The surface covered by the binder lay mostly on strands of a bacterial single-stranded DNA-binding protein. It offered an isoleucine and a tryptophan for nonpolar packing, several arginines, a polar loop, and a proline and phenylalanine at the end of the chain. Every structure and effect on binding described here came from computation, not experiment.

Target sequence: MLNKAMLIGRLGAAPEIRYTQSGIPVATFQIATNERWTNKDGGKEERTEWHRIVVWNQLAEICEKHLNKGKLVYIEGPIRTREYQDKEGNTKRITEVVARNMQMLDRAGDGRKEEVPPPAEDDIPF

Starting binder: SLPLYNLFKKMRKGSEGFVETALSPAQKKEVNALMDRVEADFTPRNVAALISALEKIQRENKGMTPAQAWHLPDMIGPLNYIRDELEDEEAAQ

Predicted complex (target, then binder):
């Protein structure tokens, strides 16, 4: 069995880091990927997909220290789907990539920013 | 590996209060037995069994305040990370 996502995209905001109750670091951020194509009528179309990234342990601290809005990164890791309760008690599902590998692809200062803001992530544990 | 084992023990120690106070007697007994099994035989299979038990508790969510229930992601997240790393170590052998 294989569960591996590989993504190249740009951060929508700086990573947020927290420490679990046991003191284990976890960082979260979102990256945008863009698709562009020509439809059957010759028109240009574009779609932006946002991916929630979760990073544990030492790599979490590396991400928080070095990544910021607009940074281009390579992310690799398994896809996980989990449930959580929002503040109204509704069960929600979230799909995330748990990064096991991260590589910065920009030279320092080369970040390009996306105009579309990332989705809001209220009350998600982490 | 020893770093992953130490991470498991760190998670276990940090979750002791939750296990002792928020879980029913039956849940506490099962979780502690599974934790003991992971410590005695540190394999992806034994970690996965512990994850499954915790996920069941999370789905049932009986008698816990929202604050108590948030402990479960703090346990399940690191355990998933540990299991995945252990699986990679086994595949590399």
């Amino acid at each position: 069995m294989l569960n591996k996502a590989m993504l190249i995209g740009r951060l929508g905001a700086a990573p947020e880091i927290r420490y679990t109750q046991s003191g284990i670091p976890v960082a979260t951020f979102q990256i945008a990927t863009n698709e562009r194509w020509t439809n059957k009528d010759g028109g240009k179309e574009e779609r932006t997909e946002w991916h929630r990234i979760v990073v544990w342990n030492q790599l979490a601290e590396i991400c928080e220290k070095h990544l910021n809005k607009g940074k281009l990164v390579y992310i690799e890791g398994p896809i996980r789907t989990r449930e959580y309760q929002d503040k109204e008690g509704n069960t929600k599902r979230i799909t995330e990539v748990v990064a096991r590998n991260m590589q910065m692809l920009d030279r320092a200062g080369d970040g390009r920013k996306e105009e579309v803001p990332p989705p809001a992530e209220d009350d998600i544990p982490f | 590996s020893l770093p992953l084992y130490n991470l498991f023990k760190k998670m276990r120690k940090g979750s002791e209060g939750f296990v002792e106070t928020a879980l029913s007697p039956a849940q506490k007994k099962e979780v502690n037995a599974l934790m003991d099994r992971v410590e005695a035989d540190f394999t992806p299979r034994n970690v996965a069994a512990l994850i499954s038990a915790l996920e069941k508790i999370q789905r049932e969510n009986k008698g816990m305040t929202p604050a108590q229930a948030w402990h479960l992601p703090d346990m399940i997240g690191p355990l998933n990370y540990i299991r995945d790393e252990l699986e990679d170590e086994e595949a590399a052998q």

The binder met the target with helices 1 and 4. Its Leu7, Met11 and Pro78 rested on target Ile24, and its Pro78 and Tyr81 on Trp56. Binder Asp74 formed a salt bridge with target Arg18, Asp84 with Arg80, and Glu85 and Asp88 with Arg100.

The first round changed methionine 64 to phenylalanine, and predicted binding was improved. Neither side chain at this binder loop position made steady contact with the target, so the interface did not explain the gain. The variant became the working design.

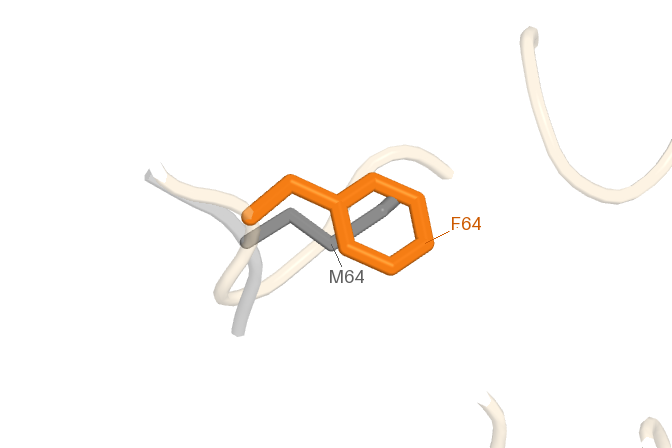
Methionine 64 to phenylalanine, with no target residue close enough to draw; close-ups show old side chains in gray, new ones in orange and target residues in blue. These views use one predicted model apiece and draw its polar contacts as dashes; some don't hold up in repeat predictions, and the text doesn't count them.

Round two combined leucine 7 to valine with glycine 77 to aspartate, and ranked lower. The shorter valine in helix 1 kept target Ile24 but no longer reached Asn57. Asp77 in helix 4 pressed against target Trp56, which glycine had only grazed, and binder Pro73 lost target Pro125. Reduced packing or a charge crowded against the ring could have been responsible.

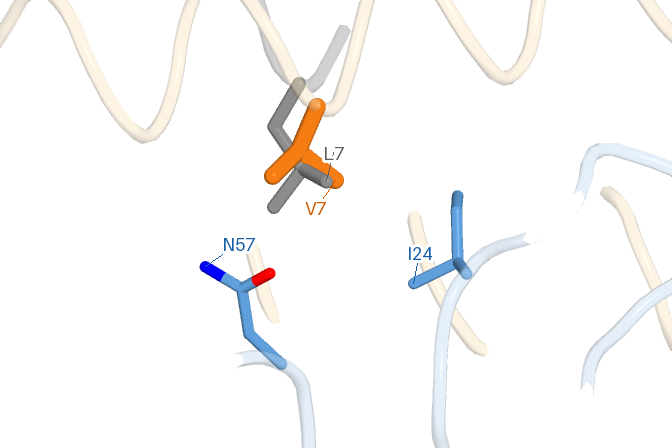
Leucine 7 to valine, with target Ile24 and Asn57.

Round three changed tryptophan 70 to serine and aspartate 74 to serine, both in helix 4. Predicted binding was sharply reduced. Trp70 had packed on target Pro125, while Asp74 had lain against Thr20 and hydrogen-bonded to the Gln21 backbone. The serines made only glancing contacts, suggesting that they were too short to replace those interactions.

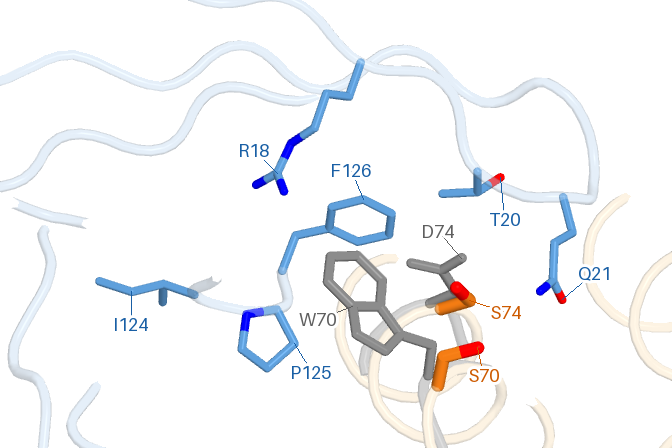
Tryptophan 70 and aspartate 74 to serine, with target residues including Thr20, Gln21 and Pro125.

In round four, tryptophan 70 to glutamine and proline 73 to glutamine together ranked higher. Trp70 had touched target Pro125, and Pro73 both Pro125 and Phe126; both glutamines settled on Phe126. Binder Asp84 gained packing on target Arg100, although Asp74 lost its hydrogen bond to the Gln21 backbone. Long, neutral polar side chains may have suited this exposed ring. Both substitutions joined the working design.

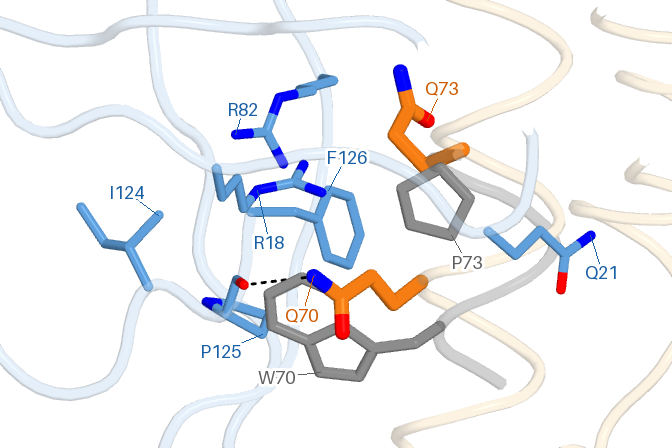
Tryptophan 70 and proline 73 to glutamine, with target residues including Pro125 and Phe126.

Glutamine 73 to aspartate and glutamate 85 to methionine followed in round five, with a negative predicted effect. Asp73 formed a salt bridge with target Arg82, but both it and binder Gln70 lost Phe126. Further along helix 4, the neutral methionine gave up Glu85's salt bridge and packing with target Arg100. The new ion pair apparently could not offset these losses.

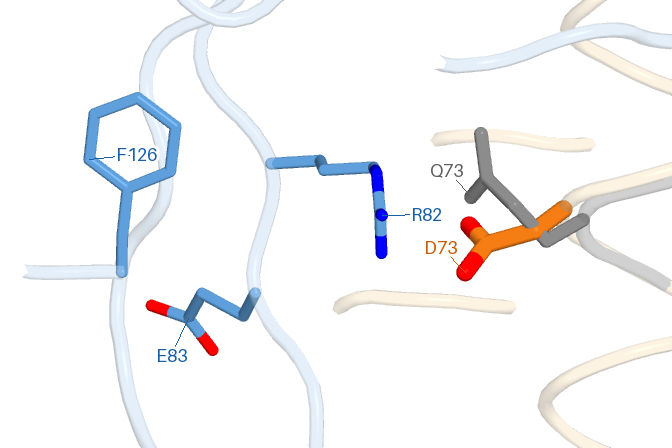
Glutamine 73 to aspartate, with target Arg82, Glu83 and Phe126.

Round six changed proline 3 to serine and left predicted binding essentially unchanged. Neither residue, at the start of helix 1, steadily touched the target. Proline stayed.

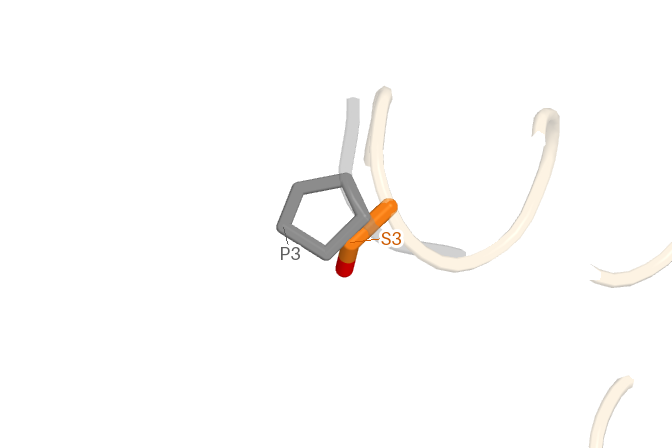
Proline 3 to serine, with no target residue close enough to draw.

Round seven paired glycine 14 to serine with aspartate 74 to glutamine, and ranked far lower. The variant could not be placed confidently on the target, so its contacts were unknown. Gly14 in helix 1 had skimmed target Gln21 and Ser22, perhaps leaving little room for a side chain. Glutamine also lacked the charge behind Asp74's salt bridge with target Arg18.

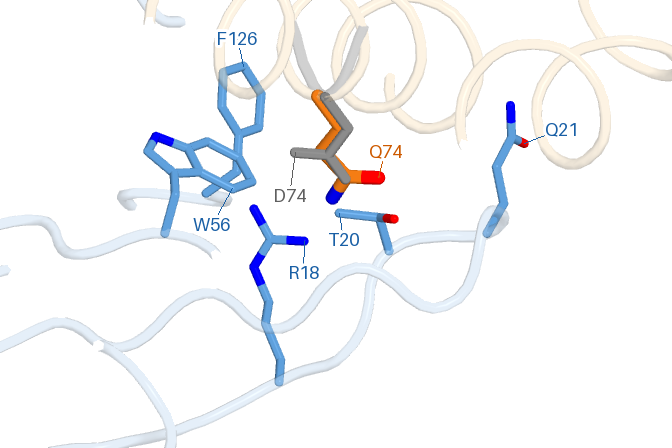
Aspartate 74 to glutamine, laid onto the earlier design's pose, with target residues including Arg18 and Thr20.

For round eight, tyrosine 81 to methionine and aspartate 84 to asparagine were together expected to hurt binding. In helix 4, methionine touched target Asn57 instead of Trp56. Asparagine lost Asp84's salt bridge with target Arg80, along with its packing and backbone hydrogen bond to Arg100. Removing an aromatic contact and a charge probably outweighed new packing between binder Ala69 and target Phe126.

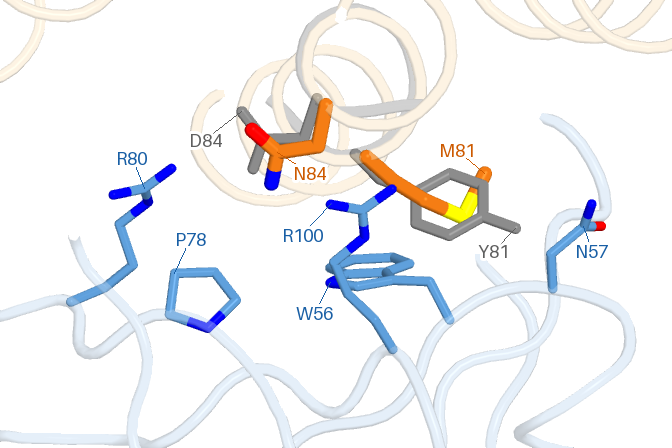
Tyrosine 81 to methionine and aspartate 84 to asparagine, with target residues including Trp56, Arg80 and Arg100.

Valine 19 to isoleucine, in round nine, had a neutral predicted effect. This helix 1 position had no lasting target contact with or without the extra carbon, and valine was retained.

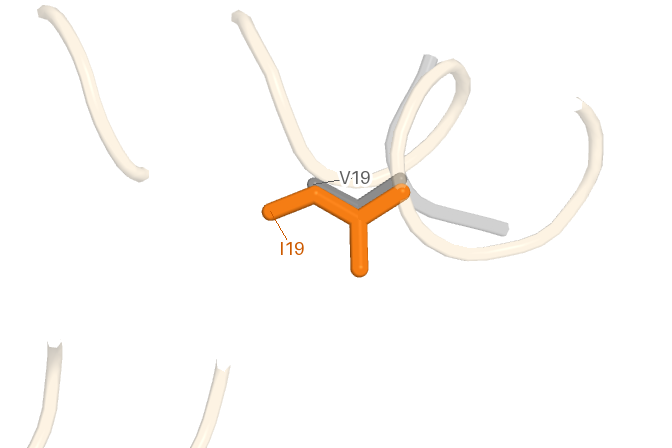
Valine 19 to isoleucine, with no target residue close enough to draw.

Round ten changed glutamate 55 to lysine and arginine 83 to lysine, and ranked about level with the working design. Position 55 in helix 3 stayed clear of the target. In helix 4, lysine still held a positive charge near target Arg80, presumably preserving any repulsion. Neither substitution was kept.

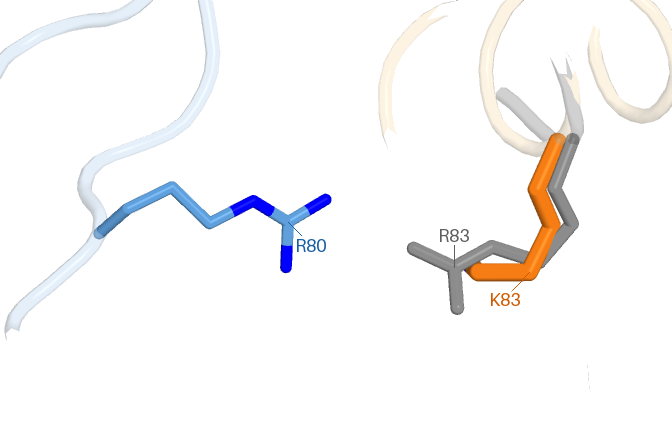
Arginine 83 to lysine, with target Arg80.

Round eleven introduced aspartate 74 to glutamate and proline 78 to aspartate. The predicted effect was strongly negative, and no reliable binding pose emerged. Binder Pro78 had sat on target Ile24 and Trp56, where burying a carboxylate would likely be costly. Glutamate kept the charge at 74, but its extra length may have disturbed the fit against target Arg18 and Thr20.

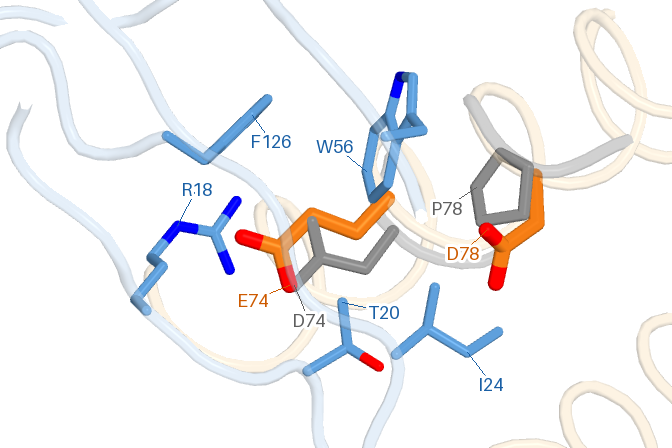
Aspartate 74 to glutamate and proline 78 to aspartate, laid onto the earlier design's pose, with target residues including Arg18, Ile24 and Trp56.

With phenylalanine 18 to asparagine and tyrosine 81 to tryptophan in round twelve, predicted binding was reduced. Asn18 in helix 1 hydrogen-bonded to target Gln21, where phenylalanine had made no steady contact. However, Trp81 only brushed target Trp56, on which tyrosine had packed. Binder Gln70 moved from target Phe126 to Arg18, and Asp84 lost its backbone hydrogen bond to Arg100. The larger ring may have fitted poorly, or losing Phe18 may have unsettled the binder.

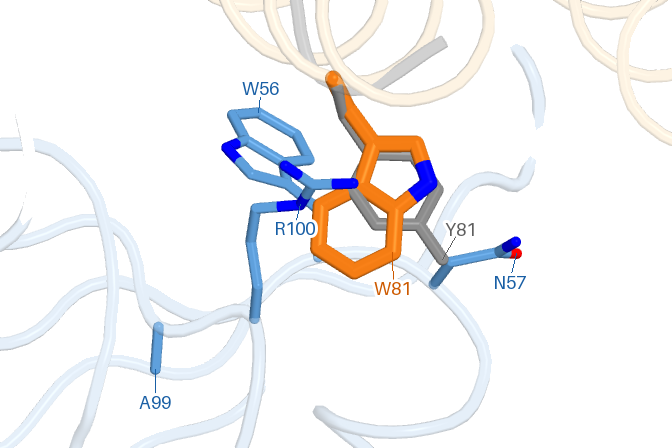
Tyrosine 81 to tryptophan, with target Trp56, Asn57, Ala99 and Arg100.

Round thirteen changed glycine 14 to tyrosine and glycine 77 to leucine. The variant ranked much lower, and its position on the target was uncertain. Gly14 had lain close to target Gln21 and Ser22, and Gly77 to Trp56. As in rounds two and seven, added side chains may have obstructed a close approach.

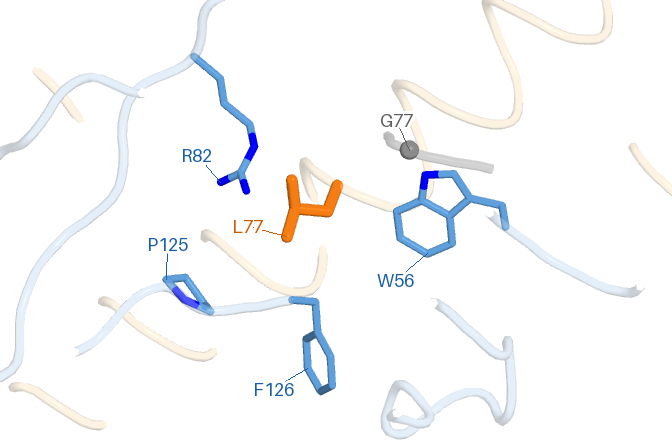
Glycine 77 to leucine, with target Trp56, Arg82, Pro125 and Phe126.

Aspartate 74 to arginine and asparagine 80 to serine, in round fourteen, were expected to hurt binding severely. The model gave no trustworthy arrangement of the complex. Asn80 in helix 4 had hardly touched target Arg80, so the likelier cause was replacing target Arg18's salt-bridge partner with a long, positive side chain.

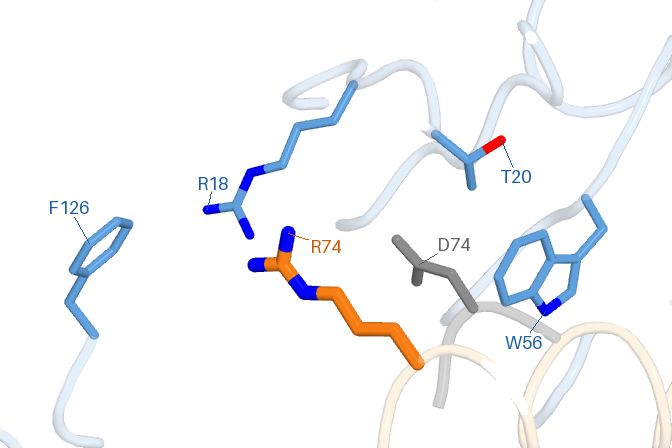
Aspartate 74 to arginine, with target Arg18, Thr20, Trp56 and Phe126.

Round fifteen combined leucine 7 to glutamate with glutamine 73 to arginine, and the predicted effect was negative. Glutamate lost leucine's packing on target Ile24 and scarcely reached Asn57. Arg73 traded target Phe126 for Pro125 and brought a like charge near Arg82, while binder Gln70 also left Phe126. Either charge at 73 had now coincided with losing that ring, hinting that neutrality suited the position.

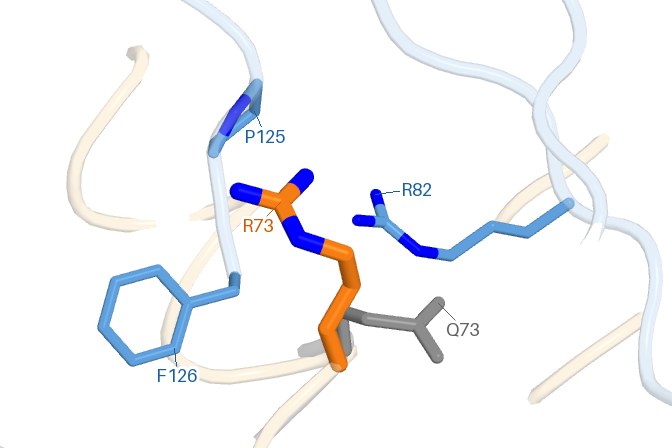
Glutamine 73 to arginine, with target Arg82, Pro125 and Phe126.

In round sixteen, glutamine 68 to glutamate and proline 78 to leucine together improved predicted binding. Position 68 in helix 4 had no steady target contact before or after. Leucine packed on target Ile24 and Trp56, as proline had, and binder Lys10 replaced Met11 against Ile24. Leucine may have filled this nonpolar patch better or steadied the helix, though its effect was not isolated. Both substitutions were carried forward.

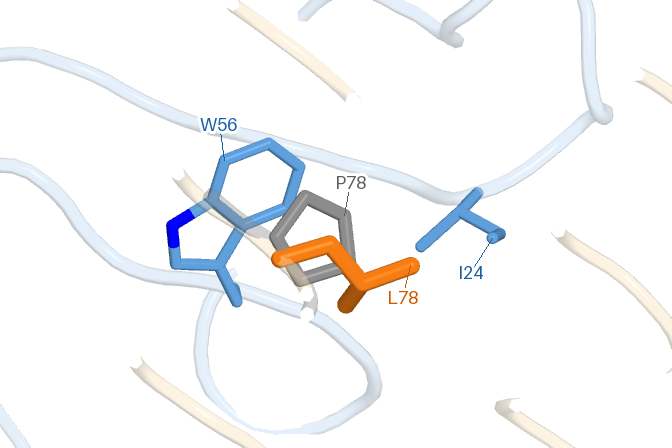
Proline 78 to leucine, with target Ile24 and Trp56.

That variant was the best overall, carrying Phe64, Glu68, Gln70, Gln73 and Leu78. It ranked far higher than the start and had a confidently predicted interface.

Final binder: SLPLYNLFKKMRKGSEGFVETALSPAQKKEVNALMDRVEADFTPRNVAALISALEKIQRENKGFTPAEAQHLQDMIGLLNYIRDELEDEEAAQ

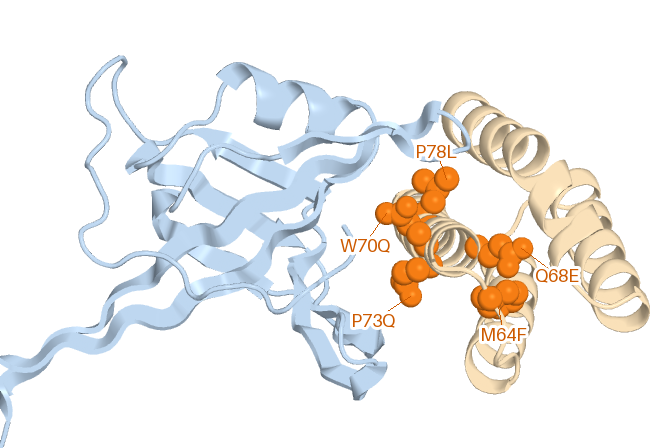
The final complex, with the target in pale blue, the binder in pale orange and side chains differing from the start as orange spheres.

Most substitutions came in pairs, so preferences at single positions remained inferences. The predictions favored nonpolar cover for target Ile24 and Trp56, supplied by binder Leu7, Leu78 and Tyr81, and neutral glutamines at 70 and 73 against target Phe126. They also favored acids facing the target's arginines: Asp74 at Arg18, Asp84 at Arg80, and Glu85 and Asp88 at Arg100. Every variant replacing Asp74 ranked far lower, even with glutamate. Binder Lys10, Met11 and His71 supplied hydrogen bonds to target Gly23, Ser22 and Gln21, but were never varied. The predictions argued against charges at binder positions 7, 73 and 78, against methionine or tryptophan at 81, and against adding side chains to glycines 14 and 77.